# An antibody Fv against a disulfide oxidoreductase

Target, a disulfide oxidoreductase (possibly a single domain of it): MVKKIVKKGDLIGEVIKNFPESAIVMLSHGLNCVGCHANELETIEEGAAVHGLINEEIKQMINEINQIINKN

Starting Fv: VH: EVQLVQSGAEVKKPGASVKVSCKASGYNFLKYSMHWVRQAPGQGLEWIGGIRPRRGETFYRRKFQGRVTMTADTSTSTVYMELSSLRSEDTAVYYCARLNYLSFDRSSYWGQGTLVTVSS VL: DVQVTQSPSSLSASVGDRVTITCRSSQSIDESNPDNTLSWYLHKPGKAPQLLIYEITNLESGVPDRFSGSGSGTDFTLTISSLQPEDFATYYCQQEEDRIYTFGQGTKVEIK

In silico complex, binder last:
């Protein structure tokens, strides 16, 4: 099976398009308007910074996204 | 359908600057970063840096910091790399490339290359 | 910047041989950080480099399964289980760390 990998530099819109379950993780970390970020061609890192996440919190969110998208 | 078309070969003297262009087509220019890689005669690939066109954010290898400038023109979907204070060891074929930008879409596309020759 | 050293710089082999190429990074790769990783490329003269392996062990779509990647920390290996005529090329490992890319110097695989 091909491992799915999301990075902090990936576009929010493309991540949600390919892995809709990732939106729940983003919302749970305080990215309250993921649709707005998707339309703005923003990366996960950029969207997270707008909502005040520090680097450690971004890494944790990315790890949670990678866990949920690799569950069958 | 993705195409990266570079400007033509350049011959420069030591101490001059060169500006190479890379025109992108066949994809959304704002979604992907563009990278510059060079290959000197008989040598391997060397990454120089990259640019995210949306906001012009650049990342340069430390070796080139201070000598390289990358810019993007979103209206023409064109990236530029300017290398200053040229030396003979800068003689190489310079490539633009779309590399590993979206981790779940890892196709890579390379320009045809631009030979830059630095000679006295 | 990260430095990446490949070994050997060249090798001669016959069709059917098992080929092993190693790559050593000057910094340990934190596999829990997807922005810090290592990939393998194949490059033939006059052609664009071709991605073979991403994220250390994952085979890129369309790449034959005779190619495999392994390793951790600072030491990484590309293995070709049974060399084919189309596999004579130069191979590069490439490390990414927070959008900074570093290629190894390359390993040229030549026909014996």

Numbering is sequential along each chain and follows no antibody scheme. Binder residues are marked VH or VL, and unmarked residues belong to the target.

The site centred on a loop running from Lys3 to Leu11. CDR-H3 lay between this loop and a helical patch formed by Glu14, Val15, Asn18 and Phe19. Acidic VL side chains met Lys7, Lys8 and Lys59, while CDR-H2 and CDR-L3 faced an acidic stretch containing Glu42, Glu45 and Glu46.

Every structure and effect described here was computed, not measured. Each trial started from the best design so far, called the parent.

## CDR-H3 and CDR-L1 along the target's N-terminal loop

Trial 1 made VH S103A, and binding was expected to be on par with the parent's. The serine had hydrogen-bonded to Asp10 and the backbone of Ile5, whereas alanine rested against Ile5, Val6 and Phe19. Nonpolar contact may have made up for the lost bonds. The edit was not kept.

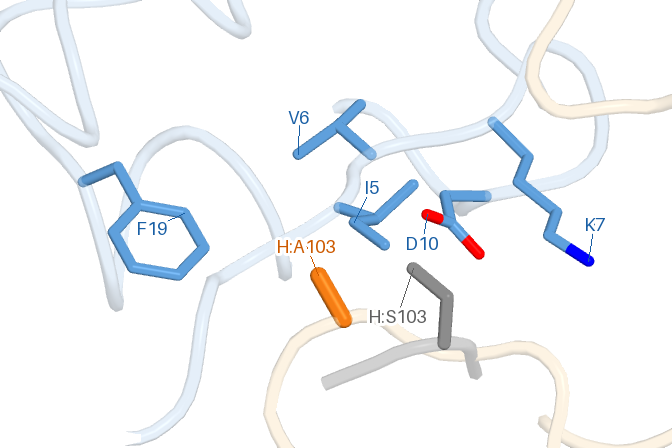
VH S103A near Ile5, Val6, Asp10 and Phe19, with the old side chain gray, the new one orange and target residues blue. Throughout, dashed lines are the polar contacts of just the one model drawn; only those that persist from model to model count as bonds in the text.

In trial 2, the binder bearing VL D35W was predicted to engage the target less tightly than the parent, which was retained. The aspartate had lain against Lys7 and Lys8, a natural setting for a small acid. The variant could not be placed reliably, so blaming lost charge or added bulk is only an inference.

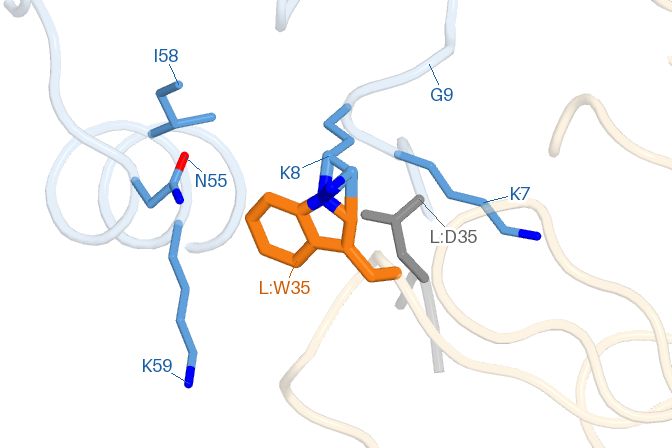
VL D35W with Lys7, Lys8, Gly9, Asn55, Ile58 and Lys59.

The VL S32N variant of trial 3 was modelled as associating about as readily as the parent. Serine had grazed Lys59 and Asn63, and asparagine grazed only Asn63, as befits a position on the rim. A salt bridge appeared elsewhere, between VH Arg52 and Glu46, but the parent stood.

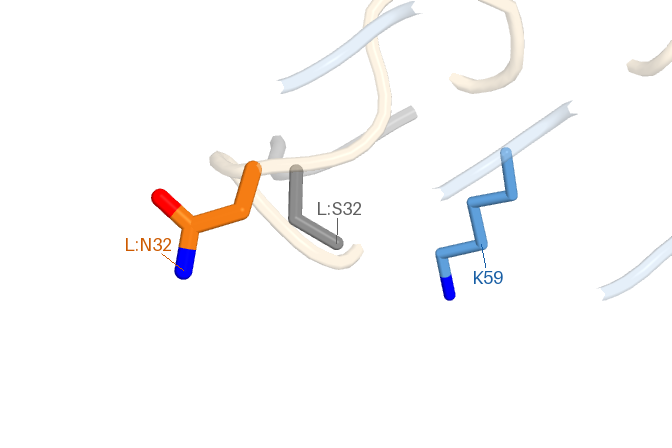
VL S32N beside Lys59.

Trial 4, VL N33D, left the binder level with the parent in predicted binding and was set aside. An acid near Lys59 might have formed a salt bridge, but it only brushed the lysine, as the amide had. VH Arg52 again paired with Glu46, while VL Tyr54 lost contact with Ile5.

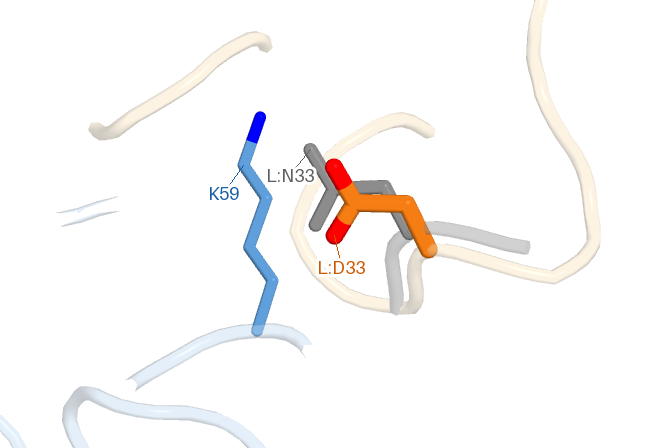
VL N33D beside Lys59.

For VL D35Y, in trial 5, binding was expected to be far weaker than the parent's, and the edit was dropped. No dependable structure of the complex emerged. Like tryptophan, tyrosine put a large neutral ring where a carboxylate had sat against Lys7 and Lys8, which suggests a common cause.

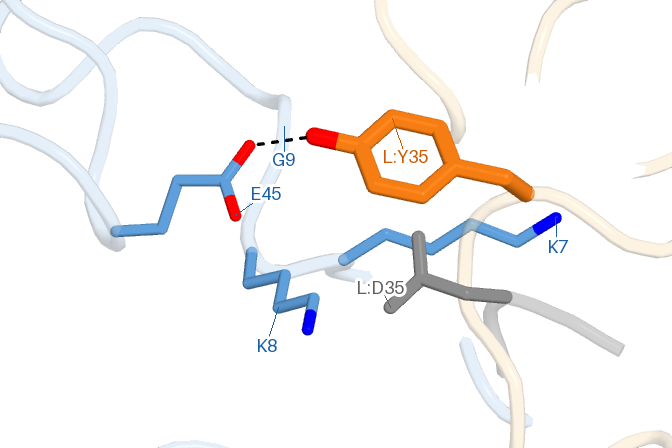
VL D35Y with Lys7, Lys8, Gly9 and Glu45.

With VH Y101R, in trial 6, the binder was computed to hold the target about as tightly as the parent did. Tyrosine had made no lasting contact, whereas arginine reached Lys7, a neighbour of like charge. Meanwhile VH Lys31 lost its packing against Glu14, and VL Asp30 its salt bridge to Lys59. The changes may have cancelled out, and the tyrosine stayed.

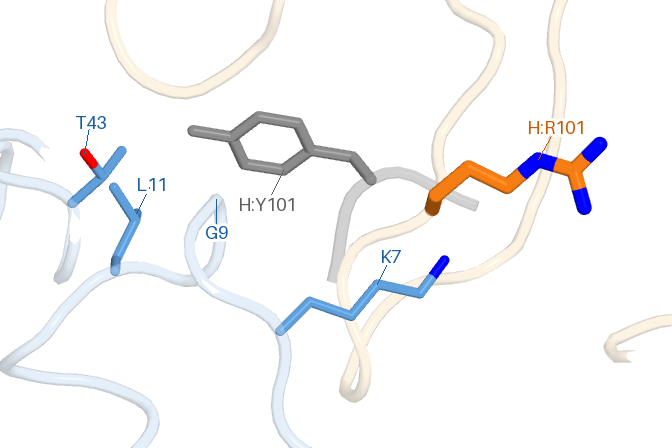
VH Y101R with Lys7, Gly9, Leu11 and Thr43.

Trial 7 combined VH F104V/VL D35Y, and the variant was predicted to associate less readily than the parent. The phenylalanine had covered Asp10, Glu14, Val15, Asn18 and Phe19, and the aspartate had met Lys7 and Lys8. The new binding mode was too uncertain to show what either replacement did, and the pair was discarded.

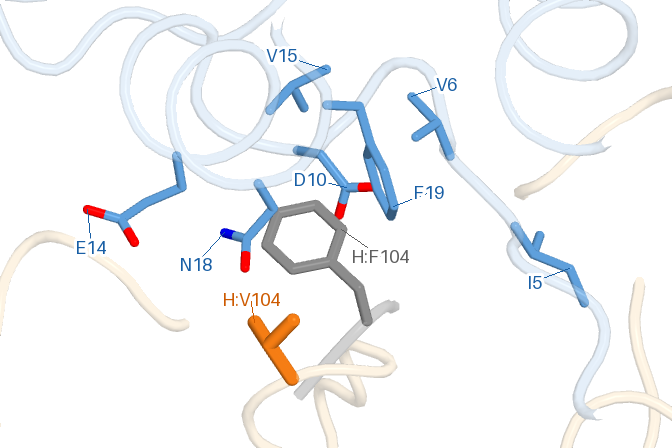
VH F104V near Asp10, Glu14, Val15, Asn18 and Phe19, with the variant laid onto the earlier design's pose.

In trial 8, VH S103I made the binder neither superior nor inferior in modelled binding, so the parent remained. Isoleucine exchanged the serine's side-chain hydrogen bonds for packing against Lys4, Ile5 and Phe19, and its backbone bonded to Asp10. The VH Arg52 bridge to Glu46 appeared, while VL Asp35 left Lys7 and VL Tyr54 left Ile5. As with alanine, packing seemed a fair trade for polar contacts.

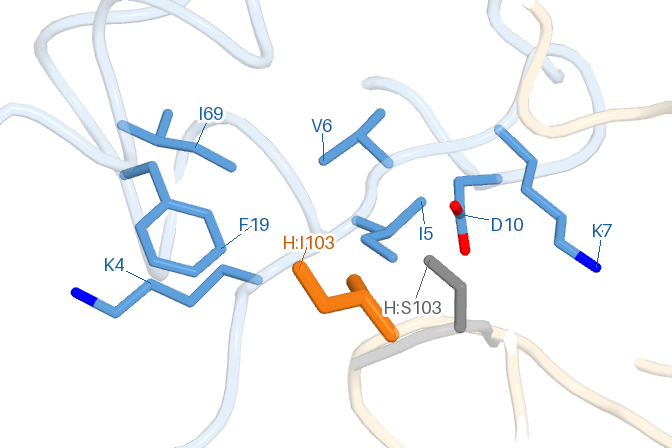
VH S103I with Lys4, Ile5, Asp10 and Phe19 among its neighbours.

Trial 9 introduced VL S32K, with binding expected to match the parent's. Where serine had skimmed Lys59 and Asn63, lysine skimmed just Asn63. This position probably lay too far out for either an amide or a positive charge to matter, and the edit was not adopted.

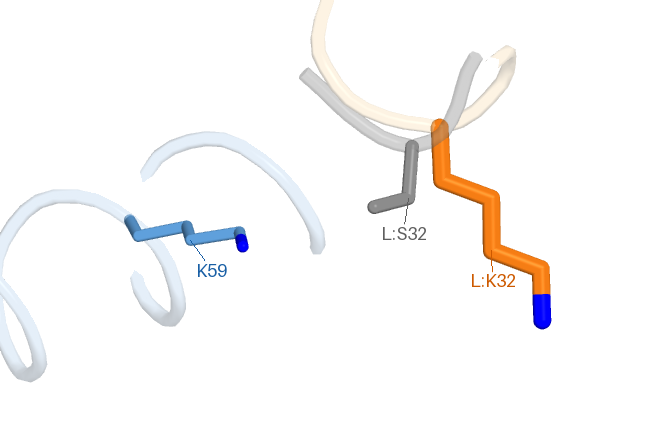
VL S32K beside Lys59.

The binder bearing VH L102S, in trial 10, was predicted to engage the target more tightly and became the parent. Leucine had made only glancing contact with Asp10, and serine did little more with Ile5 and Asp10. The gains lay elsewhere: VH Ser103 formed a main-chain hydrogen bond with the Ile5 backbone, and VH Arg52 bonded to the Leu41 backbone and paired with Glu46. A smaller, polar residue may have let CDR-H3 settle against the target's loop.

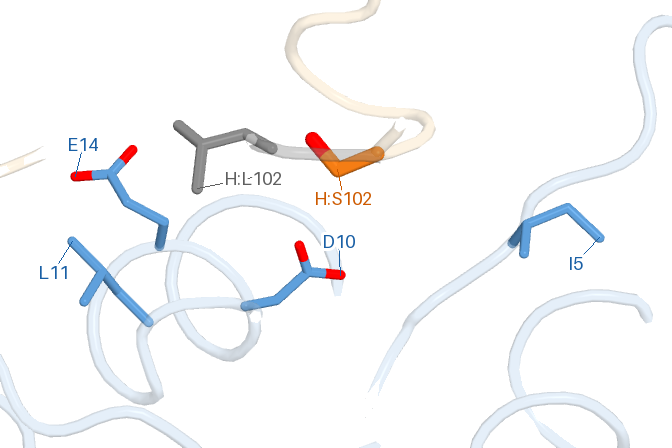
VH L102S with Ile5, Asp10, Leu11 and Glu14.

Trial 11 put VL D35Y on this new parent, and the variant was computed to associate far less readily. Here the aspartate had hydrogen-bonded to the Lys8 backbone as well as lying against Lys7 and Lys8. Tyrosine again left the Fv without a reliable placement, consistent with a need for a compact polar group, and was rejected.

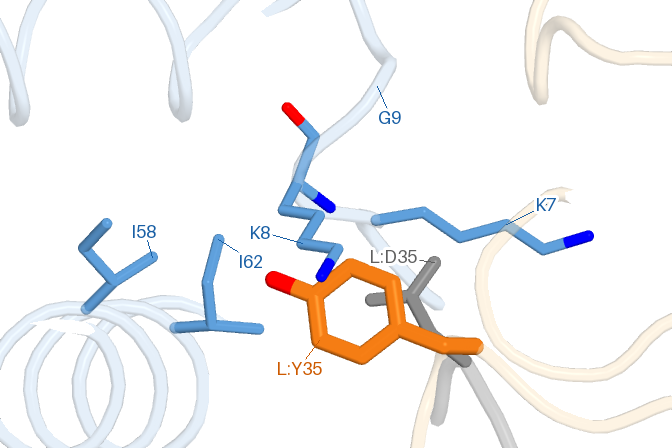
VL D35Y with Lys7, Lys8, Gly9, Ile58 and Ile62.

In trial 12, VH F104V alone made the binder superior to the parent in predicted binding, and it was carried forward. Valine kept the phenylalanine's contacts with Asp10, Glu14, Val15 and Asn18 and added Phe19. VH Ser102 now met Lys7 and hydrogen-bonded to Asp10, and VH Ser103 reached Phe19, although VH Arg52 and VL Tyr54 lost their bonds to the backbones of Leu41 and Lys3. The smaller side chain apparently seated the loop better, which points to VL D35Y as the likely liability in trial 7.

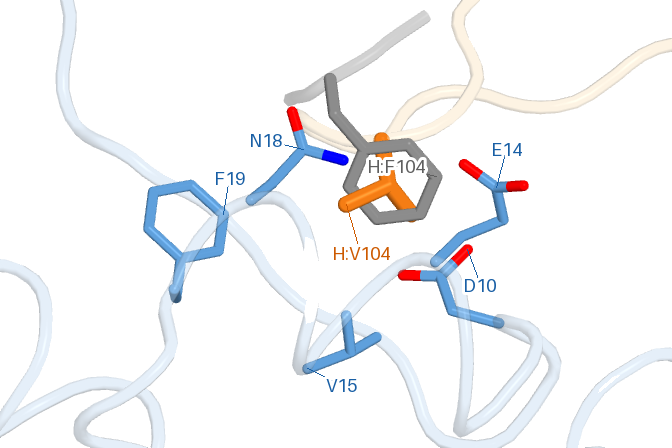
VH F104V with Asp10, Glu14, Val15, Asn18 and Phe19.

## CDR-H1 and CDR-L1 on the flanks

For VH K31Y/VL P34Q, in trial 13, binding was expected to be weaker than the parent's. Tyrosine preserved the lysine's packing against Leu11 and Leu41 but not its salt bridge to Glu14. Glutamine gave up the proline's contact with Ile62 and merely brushed Val6, Lys7 and Asn66. VH Leu30 also came off Leu41, and VL Asp35 off Lys7. Either edit could have been responsible, and neither was kept.

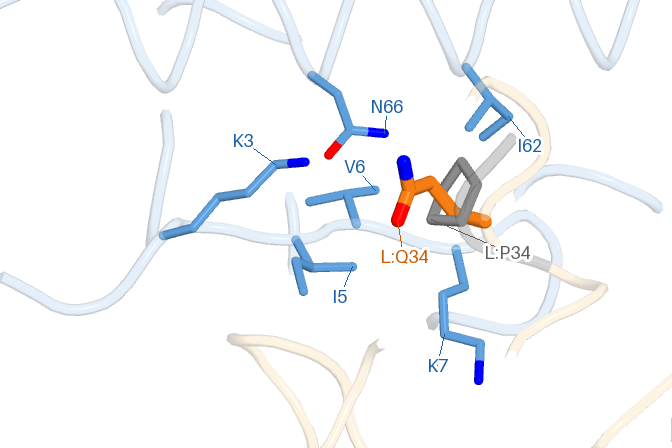
VL P34Q with Val6, Lys7, Ile62 and Asn66 among its neighbours.

Trial 14 made VH N28I/VL N33D, and this binder was modelled as engaging less tightly than the parent. Isoleucine lost the asparagine's faint contact with Leu41, while the aspartate packed more fully against Lys59. In CDR-H3, VH Ser103 left Phe19, and VH Val104 left Asp10 and Asn18. VL N33D had been neutral on an earlier parent, which casts suspicion on VH N28I without isolating it. Both were dropped.

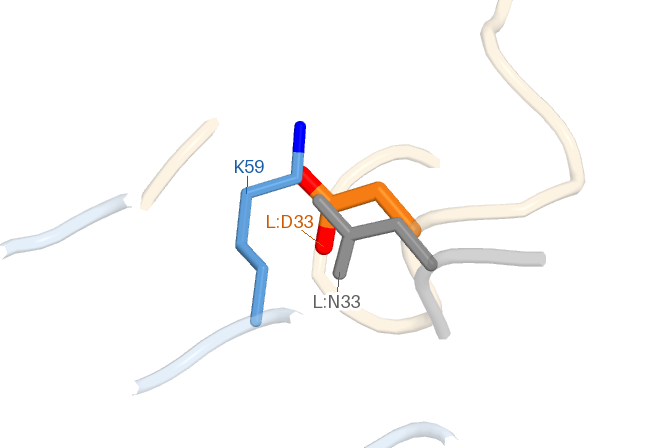
VL N33D beside Lys59.

The VL P34L variant of trial 15 was predicted to associate far less readily than the parent and went no further. Proline had rested on Ile62, but leucine only grazed Lys59, and the Fv shifted on the target. VH Ser102 lost Lys7, and VH Ser103 lost its hydrogen bonds to the Ile5 backbone. Since leucine is also nonpolar, the proline's compact ring and its restraint on CDR-L1 probably mattered more than hydrophobicity.

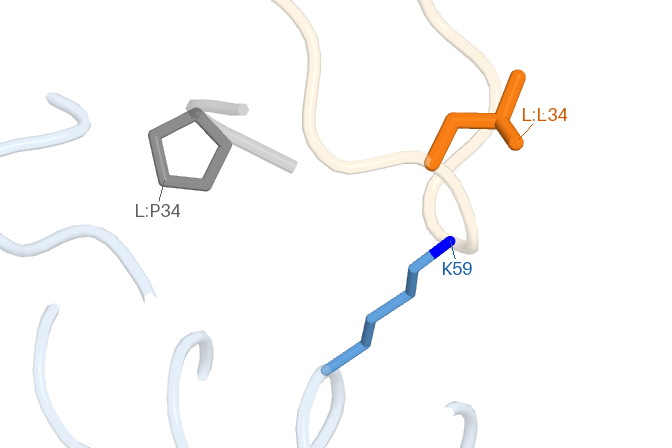
VL P34L beside Lys59, with the old binder laid onto the new pose.

## Around the target's glutamates

In trial 16, VH R52G made the binder far inferior in computed binding, and the parent stood. The arginine had formed a salt bridge from CDR-H2 to Glu46, whereas glycine made no stable contact. VH Arg55 came to lie against Glu46, but VH Val104 lost Asn18 and Phe19. Both the missing charge and a more flexible backbone could have contributed.

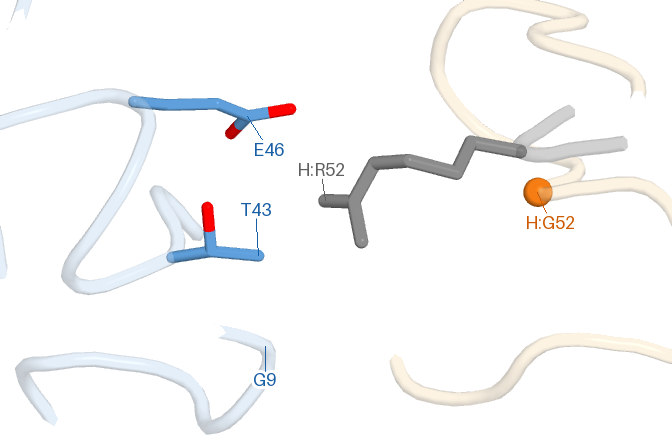
VH R52G with Gly9, Thr43 and Glu46.

For VH K31D, in trial 17, binding was expected to be far weaker than the parent's. Lysine had lain across Leu11 and Leu41 and paired with Glu14; aspartate lost that packing and set a negative charge beside the glutamate. Repulsion plausibly drove the wider rearrangement, in which VH Leu30 left Leu41 and VH Arg54 lost its bonds to Leu41 and Glu46. New contacts with Val2, Ile5 and Gly9 did not compensate, and the lysine stayed.

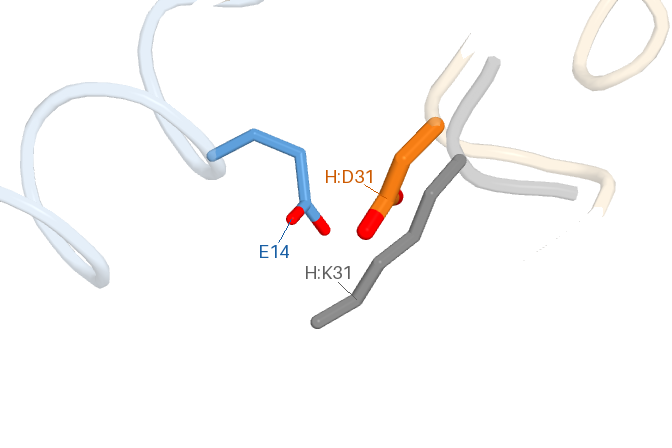
VH K31D beside Glu14, with the old binder laid onto the new pose.

In trial 18, the binder bearing VH E57R/VL R99Y was predicted to engage the target more tightly than the parent, and both edits were kept. VH Glu57 had sat near the like-charged Glu46. Arginine removed that pairing and formed a salt bridge with Glu45, formerly the partner of VL Arg99. The new VL Tyr99 hydrogen-bonded to Glu45 and packed against it, Lys8 and Gly9. Elsewhere, VH Arg55 paired with Glu42, VL Asn33 met Lys59 and VL Asn58 met Val2, while VL Tyr54 left Ile5. The edits looked complementary, but neither was tried alone.

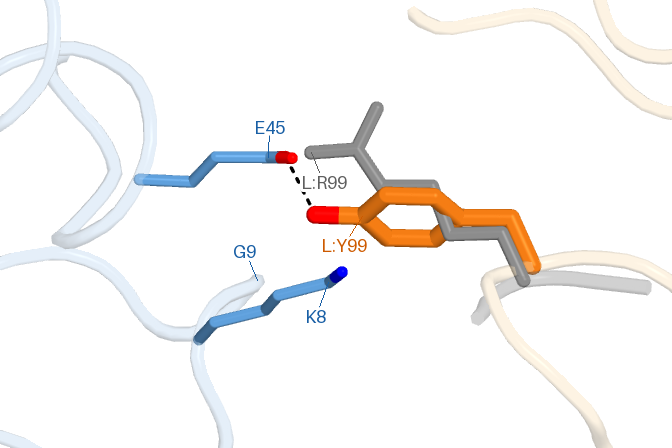
VL R99Y with Lys8, Gly9 and Glu45.

## The interface as a whole

The best design carried VH E57R/L102S/F104V and VL R99Y. Its predicted binding was far better than the starting Fv's, with moderate confidence in the modelled interface.

Final Fv: VH: EVQLVQSGAEVKKPGASVKVSCKASGYNFLKYSMHWVRQAPGQGLEWIGGIRPRRGRTFYRRKFQGRVTMTADTSTSTVYMELSSLRSEDTAVYYCARLNYSSVDRSSYWGQGTLVTVSS VL: DVQVTQSPSSLSASVGDRVTITCRSSQSIDESNPDNTLSWYLHKPGKAPQLLIYEITNLESGVPDRFSGSGSGTDFTLTISSLQPEDFATYYCQQEEDYIYTFGQGTKVEIK

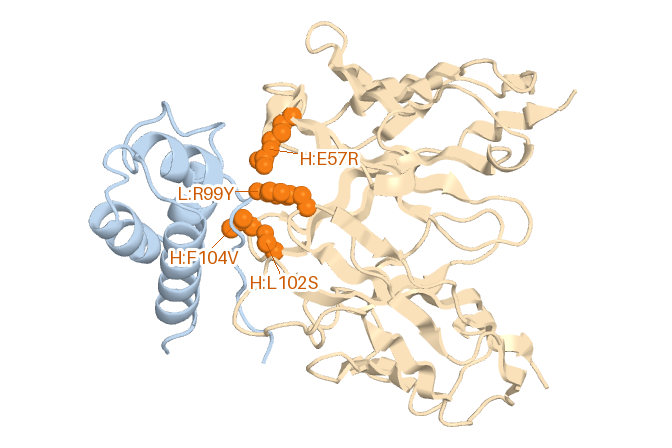
The whole final complex, with the target pale blue, the binder pale orange and side chains that differ from the start as orange spheres.

At the centre of this site, the predictions favor a CDR-H3 with small side chains: serine at VH 102 beside Asp10, and valine at VH 104 on the patch around Val15 and Phe19. VH Ser103 bonded to the Ile5 backbone, though alanine and isoleucine did about as well in the starting design.

Around that centre, they favor complementary charge. The target's glutamates were best met by lysine at VH 31 and an arginine-rich CDR-H2, notably VH Arg52, with VH Arg57 and VL Tyr99 supported as a pair at Glu45. Lys7 and Lys8 were met by VL Asp35 and by the unedited VL Glu55, VL Glu96 and VL Asp98, while proline at VL 34 held the contact with Ile62.

The predictions argue against large aromatic rings at VL 35, an acid at VH 31, glycine at VH 52 and replacing VL Pro34. Single edits at VL 32, VL 33 and VH 101 offered little either way.